# Fitting an antibody to a GyrI-like domain

This site mixes greasy helix side chains with charged residues and stretches of exposed backbone. A binder has to cover the nonpolar surface while finding partners for the polar groups it takes away from water. The target is a GyrI-like small molecule binding domain-containing protein from Actinomycetes, and the binder is an antibody Fv.

Target sequence: MRVRDLPALEQAATIVHRGSMDGVLPTAQTLARWIDTHGYRAVGYPREINLECPDDRDDWVTELQAPVIRAT

Starting design: VH: EVQLVESGGGLVQPGGSLRLSCAASGFTISSYAIHWVRQAPGKGLEWVASIRLSKRSTSYADSVKGRFTISADTSKNTAYLQMNSLRAEDTAVYYCARGRDYDSSGTPYYPFAYWGQGTLVTVSS VL: DIQMTQSPSSLSASVGDRVTITCRASQSDRFGDLAWYQQKPGKAPKLLIYSASSLQSGVPSRFSGSRSGTDFTLTISSLQPEDFATYYCQQEGWGGFSTFGQGTKVELK

Folding the sequences together gives this model.
């Protein structure tokens, strides 16, 4: 166990993935294209927020959060 | 001290099954992703599978999906790779490695800094 | 599908040479920065560079990493005898997926 400084997060681009995480790739590609085409650049560590996790994984709902800064 | 120790490798016939173990010490496996990475003789590294316990998530490379199952037993601090329907192309040294801390938002990226020594799986008639 | 393309697949070099290895993501859908590993025969890979350009503790300063868009570069400024090895790039994806480049073998000329 060690103490670490955590970076501040000012803003993130987000998308909701519906379904099993086995199928996350198309959702991830959509998020990446949105970031690139809207003048942003992904930075730092991505986060996955489990919004719904029922027993059937095909009914999962997960928010992908990609921290961003404006591209120069 | 962080350590990962693989075991369970050996010789197996095509179509057979084998279970590998990755015993972890110096950290709690529920806090980190655990990955299996394999390397065929004379070939490069191929990512195989990962487990993220607090996310209830497992992920697999296409080459093993449907045949391999990653799991863990938190009481033993050990991850497992169950390999079924083995083929000659599955012959490799299998490493386990610790991935990033997926429970900690904003933690600096720490890729696979800790690896086991590997265990050899040979699939041969 | 997503691939990490490493170039070259192999190279021959002399002690003292500057060596450059490139890794490119086939699509820009991967998050995070890239890691570089060194592997010697019979050993597990060793982390050299994380976050594209950060040097892992204990790694000599002749190793450096850089990024330009989706192209990532590992440079060894003056090759030493202990640097003959195979080098891999790696990125992590969403959902716990990961991808390695196919490797670059650096051999003594």
């Amino acid at each position: 166990m060690r103490v670490r400084d955590l970076p501040a997060l000012e803003q993130a681009a987000t998308i909701v993935h519906r379904g099993s995480m086995d199928g996350v790739l198309p959702t991830a590609q959509t998020l990446a294209r949105w970031i690139d085409t809207h003048g942003y650049r992904a930075v730092g560590y991505p986060r996955e927020i489990n919004l719904e996790c029922p027993d059937d994984r095909d009914d999962w709902v997960t928010e992908l959060q990609a921290p961003v800064i404006r591209a120069t | 001290e962080v350590q990962l120790v693989e075991s369970g490798g050996g010789l197996v016939q095509p179509g057979g099954s084998l279970r590998l173990s990755c015993a972890a010490s110096g950290f709690t496996i529920s806090s980190y992703a655990i990955h299996w990475v394999r390397q065929a003789p004379g070939k490069g590294l191929e990512w195989v599978a990962s487990i993220r316990l607090s996310k209830r998530s497992t992920s697999y490379a296409d080459s093993v999906k449907g045949r391999f199952t990653i799991s863990a037993d938190t009481s033993k601090n050990t991850a497992y790779l169950q390999m079924n329907s083995l083929r000659a192309e599955d012959t490799a040294v299998y490493y386990c490695a610790r991935g990033r801390d997926y429970d900690s938002s904003g933690t600096p990226y720490y890729p696979f800094a800790y690896w086991g020594q590997g265990t050899l799986v040979t699939v041969s008639s | 599908d997503i691939q990490m393309t490493q170039s070259p697949s192999s190279l021959s070099a002399s002690v003292g040479d500057r060596v450059t290895i490139t890794c490119r993501a086939s699509q820009s859908d991967r998050f995070g920065d890239l890691a570089w590993y060194q592997q010697k025969p019979g050993k597990a890979p060793k982390l050299l560079i994380y976050s594209a350009s950060s040097l892992q503790s204990g790694v000599p300063s002749r190793f450096s990493g850089s990024r330009s868009g989706t192209d990532f570069t590992l440079t060894i400024s003056s090759l030493q005898p202990e640097d003959f090895a195979t080098y891999y790039c790696q990125q992590e994806g969403w959902g716990g997926f990961s991808t390695f480049g196919q490797g670059t073998k650096v051999e003594l000329k």

All structures and outcomes here are predictions from models, untested by experiment. Numbering runs sequentially along each chain. Binder residues are marked heavy or light, and unmarked residues belong to the target. Each round mutates the template, meaning the best design so far, and is compared with it.

## Round 1: heavy Tyr102 to Ser

Changing heavy Tyr102 to Ser in CDR-H3 is predicted to be beneficial. The tyrosine has no lasting hold on the target, whereas the serine grazes Glu48, and heavy Lys55 now rests against that glutamate too. Removing an idle ring may let the loops settle closer. The serine joins the template.

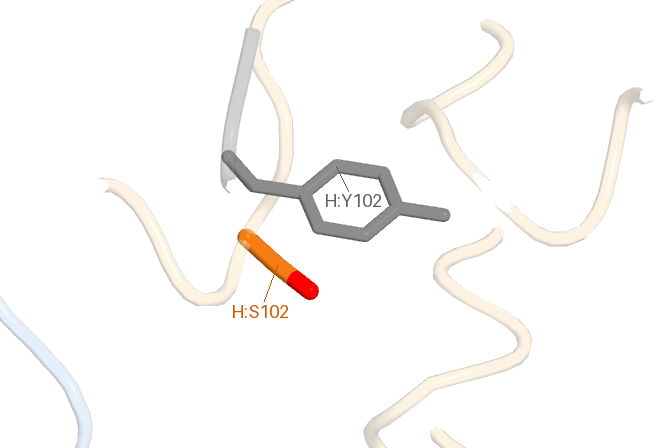
Heavy Tyr102 (old, gray) to Ser (new, orange), with no target residue (blue in close-ups) near enough to draw. In every panel, a dashed line is a polar contact in that particular model; only those that persist from model to model count as bonds in the text.

## Round 2: heavy Thr58 to Ser, light Ser51 to Thr

With heavy Thr58 to Ser and light Ser51 to Thr, computed binding goes up. Heavy 58, in CDR-H2, keeps its backbone hydrogen bond to Asp22. Light 51, in CDR-L2, goes from brushing Tyr45 to bonding with it through backbone, and light Asp33 gains contact with Val43 and Gly44. The light chain appears better seated, though neither mutation is tested alone. Both are kept.

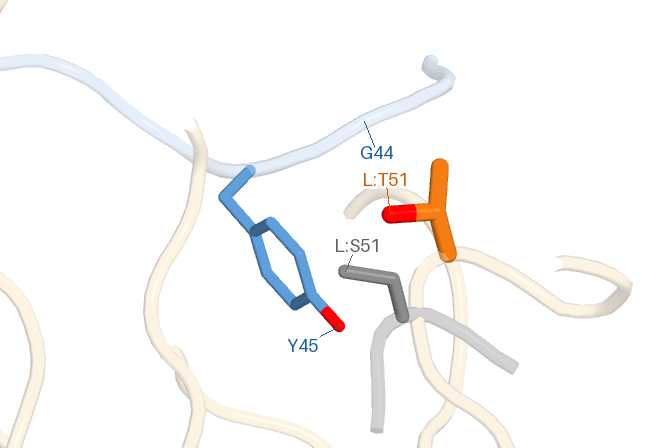
Light Ser51 to Thr beside target Gly44 and Tyr45.

## Round 3: heavy Ser58 to Thr, light Trp94 to Phe

Heavy Ser58 to Thr with light Trp94 to Phe is predicted to be deleterious. In CDR-L3, the smaller ring keeps the patch around Leu31, Pro46 and Leu64 but leaves Ala28, which light Phe31 picks up. Heavy Thr58 loses the bond to Asp22, and heavy Ser54 and Lys55 also lose contacts. Either mutation could be responsible, and the template stands.

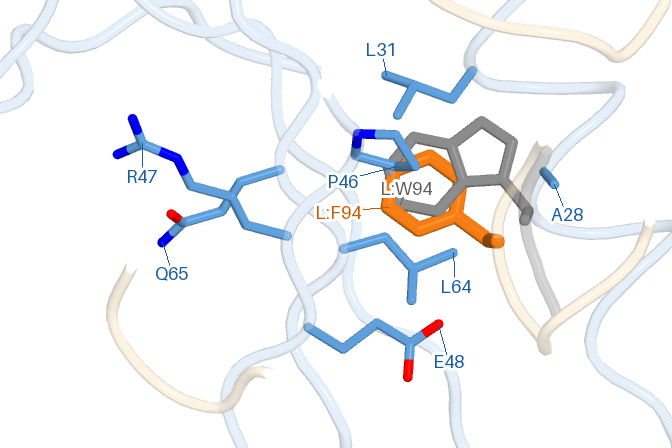
Light Trp94 to Phe among target Ala28, Leu31, Pro46, Glu48 and Leu64.

## Round 4: heavy Ser102 to Arg, heavy Tyr109 to Met

Computed binding goes down when CDR-H3 takes heavy Ser102 to Arg and heavy Tyr109 to Met. The arginine keeps the template's backbone pairing with Glu48 and leans on it, but forms no salt bridge. Methionine gives up the tyrosine's contact with Tyr45, and heavy Arg100 releases the Pro46 backbone. A flexible chain may be a poor substitute for a flat ring here.

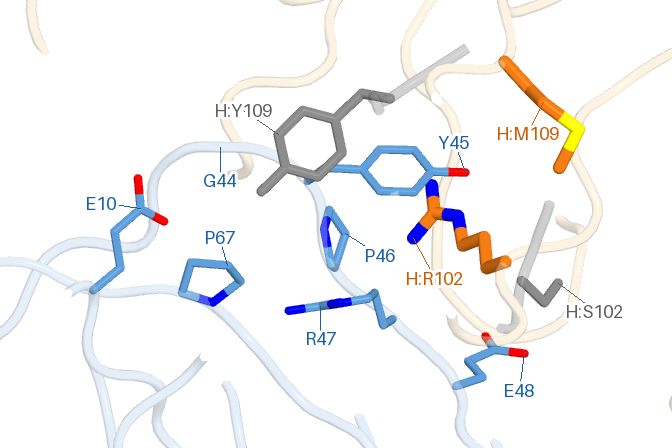
Heavy Ser102 to Arg and Tyr109 to Met near target Tyr45, Pro46 and Glu48.

## Round 5: heavy Asp103 to Asn, light Gly95 to Ala, light Phe97 to Ile

Together, heavy Asp103 to Asn, light Gly95 to Ala and light Phe97 to Ile are predicted to be deleterious. Heavy 103 stays marginal, light 97 still meets Leu25, and light Ala95 adds a Leu25 contact while keeping its backbone bond to Glu48. Heavy Ser102, however, loses its pairing with Glu48, so the cost may be indirect.

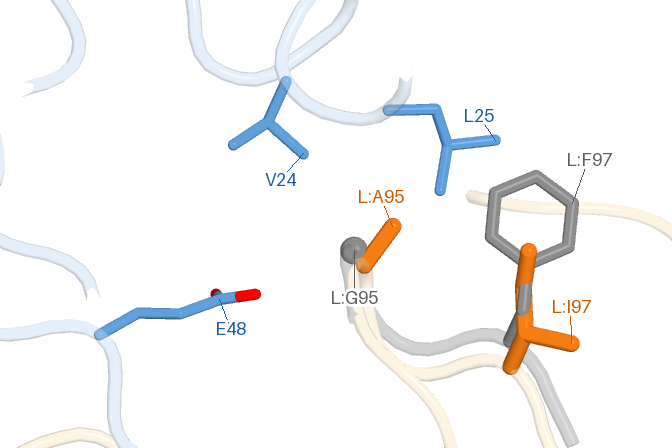
Light Gly95 to Ala and Phe97 to Ile near target Val24, Leu25 and Glu48.

## Round 6: light Gly93 to Asp

Light Gly93 to Asp sends computed binding down. This CDR-L3 position hardly meets the target, skimming Pro46 before and Leu25 after. Yet light Asp33 loses its hold on Val43 and Gly44. A side chain here probably disturbs the neighboring loop.

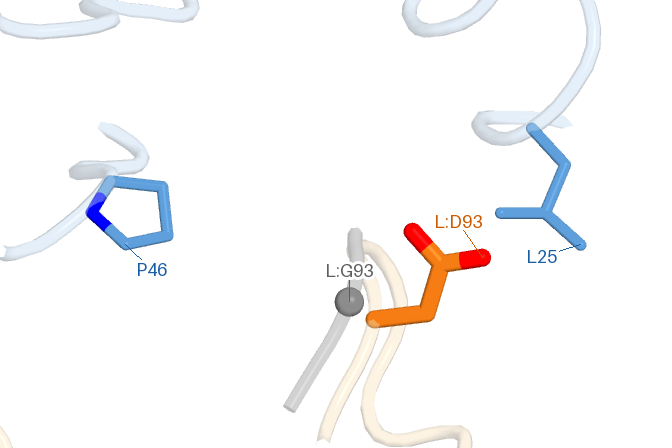
Light Gly93 to Asp near target Leu25 and Pro46.

## Round 7: light Gly95 to Tyr, light Phe97 to Met

The pairing of light Gly95 to Tyr and light Phe97 to Met is predicted to be strongly deleterious. Tyrosine reaches Val24, Ala28 and Leu64 and bonds to Glu48, but methionine lets go of Leu25. The antibody repositions, and heavy Ser54 and Lys55 lose Asn50. The new ring may win its contacts by displacing others.

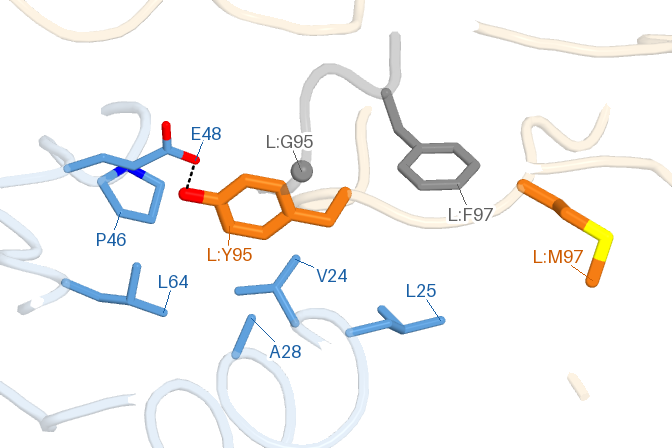
Light Gly95 to Tyr and Phe97 to Met near target Val24, Leu25, Ala28 and Glu48.

## Round 8: heavy Arg52 to Phe, heavy Ser57 to Arg, light Gly93 to Ile

Computed binding goes down sharply with heavy Arg52 to Phe, heavy Ser57 to Arg and light Gly93 to Ile. Phenylalanine cannot keep the CDR-H2 salt bridge to Glu48. Heavy Arg57 supplies a replacement but forfeits the serine's bond to Asp22, while light Ile93 only skims Leu25. The antibody sits differently, suggesting that a relocated charge is not an equivalent one, although all three mutations may contribute.

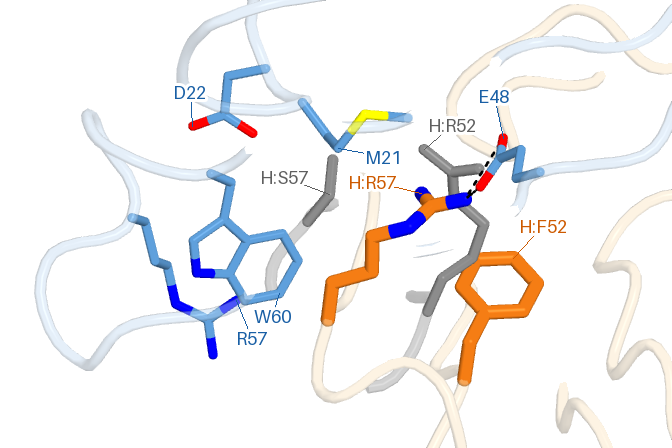
Heavy Ser57 to Arg and Arg52 to Phe near target Met21, Asp22 and Glu48.

## Round 9: heavy Lys55 to Met

On its own, heavy Lys55 to Met is predicted to be strongly deleterious. This CDR-H2 lysine lies against Met21, Glu48 and Asn50, and hydrogen-bonds to Asn50 and the Glu48 backbone. Methionine still touches Glu48 and Asn50 but makes neither bond, and the binder moves. Since the side chains are similar in size, the charged amine is probably what matters.

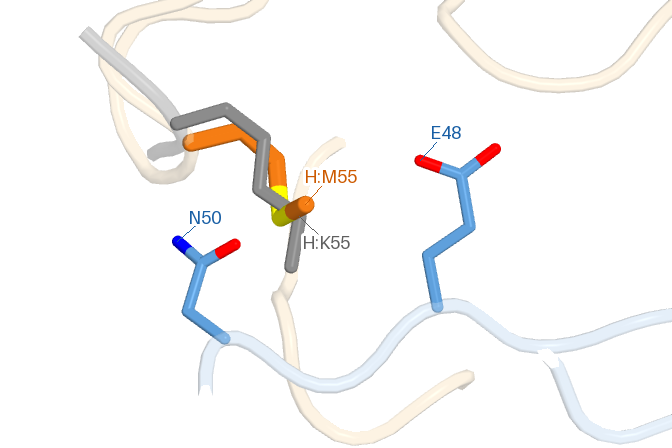
Heavy Lys55 to Met beside target Glu48 and Asn50, with the old binder overlaid on the new pose.

## Round 10: heavy Ser105 to Arg, heavy Tyr109 to Asp, light Phe31 to Ile

Combining heavy Ser105 to Arg, heavy Tyr109 to Asp and light Phe31 to Ile drives computed binding far down. Heavy 105 stays unengaged, and light 31, in CDR-L1, is peripheral before and after. Heavy Asp109 only grazes Tyr45, where the tyrosine rested firmly, and the binder resettles with fewer bonds to Asn50. The missing tyrosine is a plausible cause, but is not isolated.

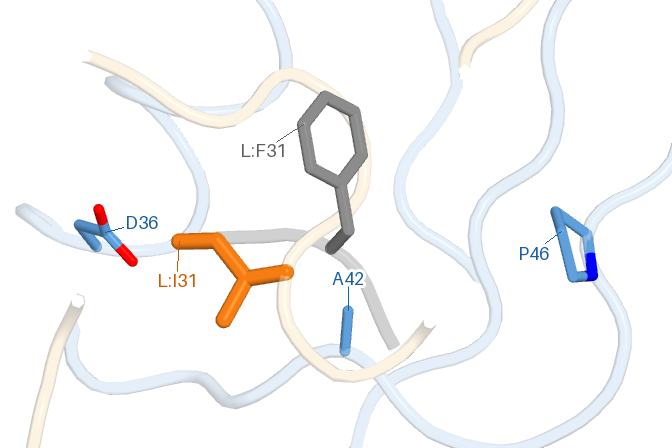
Light Phe31 to Ile near target Asp36, Ala42 and Pro46.

## Round 11: heavy Tyr109 to Glu, light Thr51 to Ser

A large drop in computed binding follows heavy Tyr109 to Glu with light Thr51 to Ser. Both positions loosen from Tyr45: the glutamate merely brushes it, and the serine loses the backbone bond. The antibody again changes position. Tyr45 seems to favor an aromatic neighbor, though heavy 109 has only been changed alongside other residues.

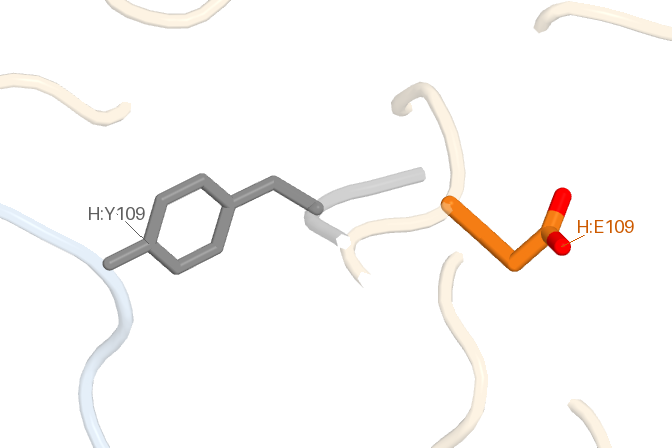
Heavy Tyr109 to Glu, with the old binder overlaid on the new pose and no target residue near enough to draw.

## Round 12: light Asp29 to Asn, light Tyr50 to Ile, light Trp94 to Phe

Light Asp29 to Asn, light Tyr50 to Ile and light Trp94 to Phe are jointly predicted to be beneficial. Previously unengaged, light 29 in CDR-L1 now brushes Leu25 and Gln29, while framework position light 50 still only grazes Tyr45. This time light Phe94 covers the tryptophan's whole patch, Ala28 included, and light Phe31 gains Ala32. The smaller ring may let CDR-L1 approach the helix. All three enter the template.

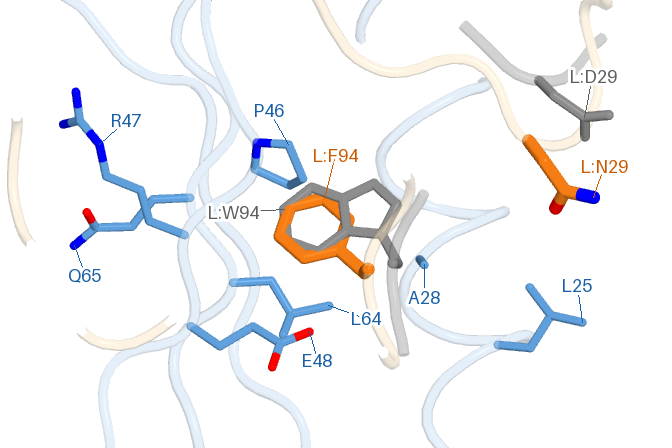
Light Trp94 to Phe and Asp29 to Asn near target Leu25, Ala28, Pro46 and Leu64.

## Round 13: light Asn29 to Val, light Phe94 to Ser, light Gly95 to Pro

With light Asn29 to Val, light Phe94 to Ser and light Gly95 to Pro, computed binding goes down steeply. The valine makes no stable contact, and the serine abandons the ring's broad patch for Leu25 alone. Proline, which lacks a backbone NH, loses the glycine's bond to Glu48. The binder is displaced, probably because CDR-L3 gives up both nonpolar and polar anchoring.

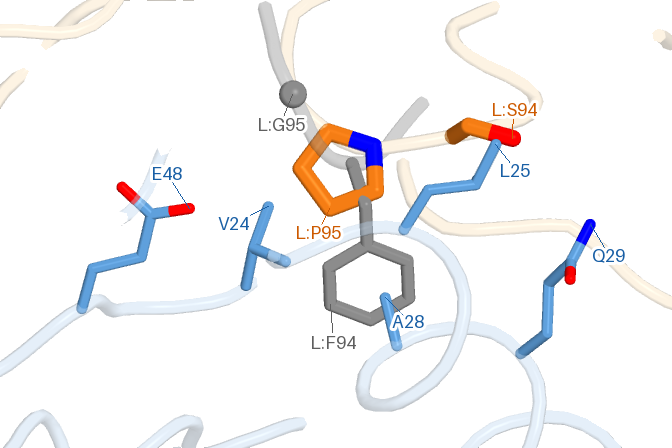
Light Phe94 to Ser and Gly95 to Pro near target Leu25, Ala28 and Glu48, with the old binder overlaid on the new pose.

## Round 14: heavy Ser105 to Gly

Heavy Ser105 to Gly is predicted to be deleterious. Neither residue holds the target in this setting, and the only loss is heavy Arg56's contact with Arg57. The contacts do not explain the result, though glycine may make CDR-H3 floppier.

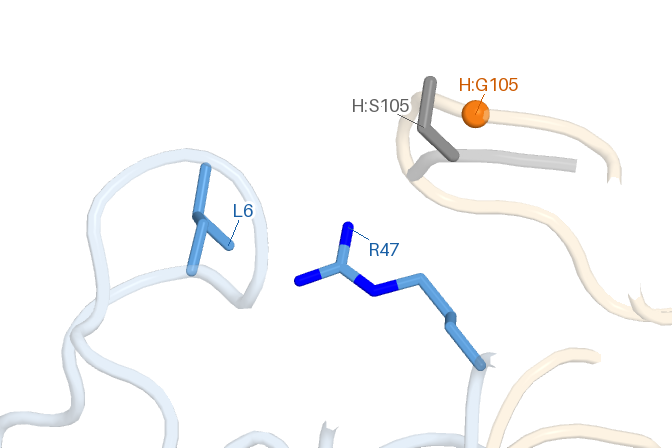
Heavy Ser105 to Gly near target Leu6 and Arg47.

## Round 15: light Asp33 to Thr, light Gly95 to Leu

The prediction for light Asp33 to Thr with light Gly95 to Leu is strongly deleterious. Threonine trades the CDR-L1 aspartate's Val43 contact and Gly44 hydrogen bonds for contact with Tyr45. Leucine touches Val24 and Glu48 but loses the backbone bond, and the antibody reorients. Nonpolar contact apparently fails to repay the lost hydrogen bonds.

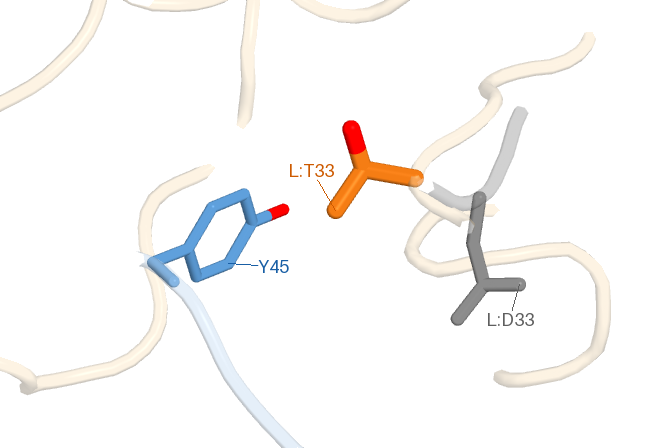
Light Asp33 to Thr beside target Tyr45, with the old binder overlaid on the new pose.

## Round 16: light Phe94 to Trp

Restoring tryptophan, light Phe94 to Trp, takes computed binding down. Both rings touch the same residues, but light Phe31 loses Ala32, heavy Ser57 loses its bond to the Asp22 backbone, and heavy Ser102 loses a bond to Glu48. This single mutation shows that phenylalanine is favored in this template, perhaps because it lets other loops sit closer. It also turns suspicion in round 3 toward heavy Thr58.

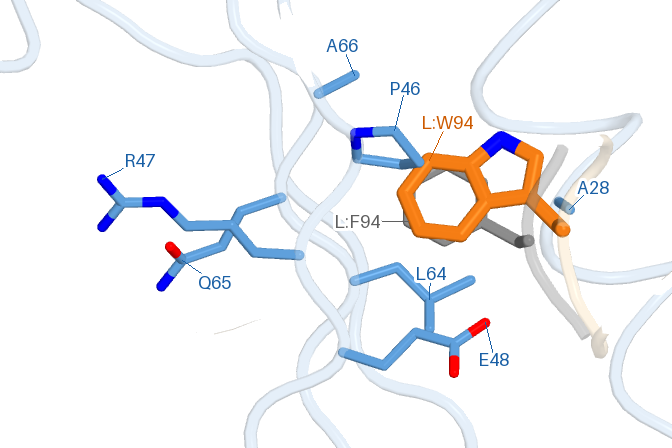
Light Phe94 to Trp among target Ala28, Pro46, Glu48, Leu64 and Ala66.

## Round 17: heavy Tyr32 to Lys

Heavy Tyr32 to Lys in CDR-H1 is predicted to be neutral. Neither side chain engages the target, which probably explains the tolerance, although heavy Ser102 loses a bond to Glu48. The template is unchanged.

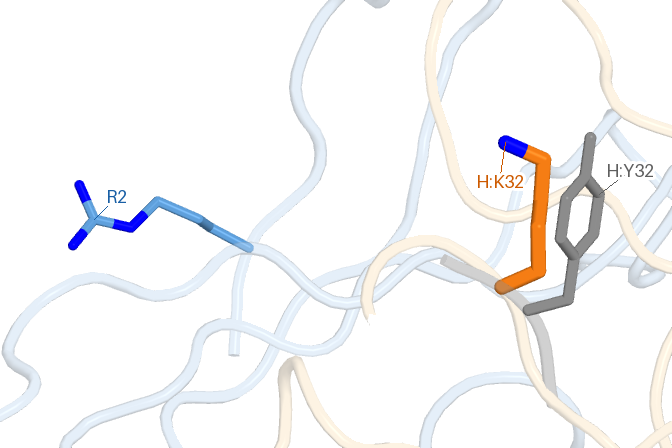
Heavy Tyr32 to Lys near target Arg2.

## What this target wants

The best design is the round 12 template, with a confidently modelled interface and far better predicted binding than the start. It carries heavy Thr58 to Ser and Tyr102 to Ser, plus light Asp29 to Asn, Tyr50 to Ile, Ser51 to Thr and Trp94 to Phe.

Final design: VH: EVQLVESGGGLVQPGGSLRLSCAASGFTISSYAIHWVRQAPGKGLEWVASIRLSKRSSSYADSVKGRFTISADTSKNTAYLQMNSLRAEDTAVYYCARGRDSDSSGTPYYPFAYWGQGTLVTVSS VL: DIQMTQSPSSLSASVGDRVTITCRASQSNRFGDLAWYQQKPGKAPKLLIITASSLQSGVPSRFSGSRSGTDFTLTISSLQPEDFATYYCQQEGFGGFSTFGQGTKVELK

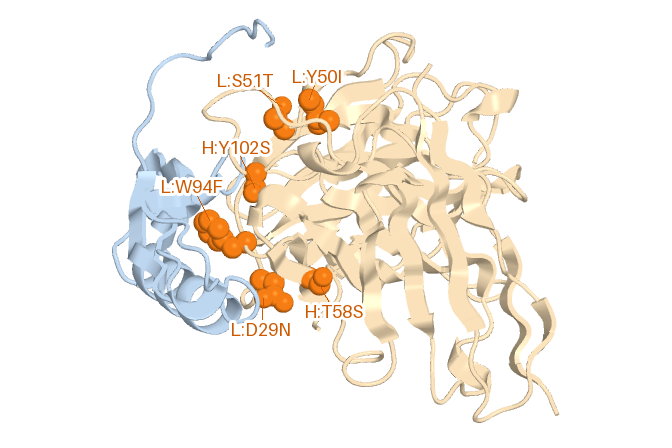
The final complex, with the target pale blue, the binder pale orange and side chains that differ from the start as orange spheres.

The predictions favor a polar network around Glu48: a salt bridge from heavy Arg52, an amine from heavy Lys55 that also reaches Asn50, and hydrogen bonds from the small heavy Ser102 and light Gly95. At the edges, heavy Ser57 and Ser58 hold Asp22, and light Asp33 holds the Gly44 backbone.

The nonpolar surface favors rings, with light Phe94 against Leu31, Pro46 and Leu64, light Phe31 along the helix and light Phe97 on Leu25. Light Thr51 meets Tyr45, and heavy Tyr109 seems worth keeping, although it makes no firm contact in the final model.

The predictions argue against removing the heavy Lys55 amine, enlarging light Phe94, or putting glycine at heavy 105. Designs that replace light Gly93 or Gly95, or put an acid at heavy 109, also fare worse, though mostly in combinations. Here a new contact seems to help only when the surrounding hydrogen bonds survive.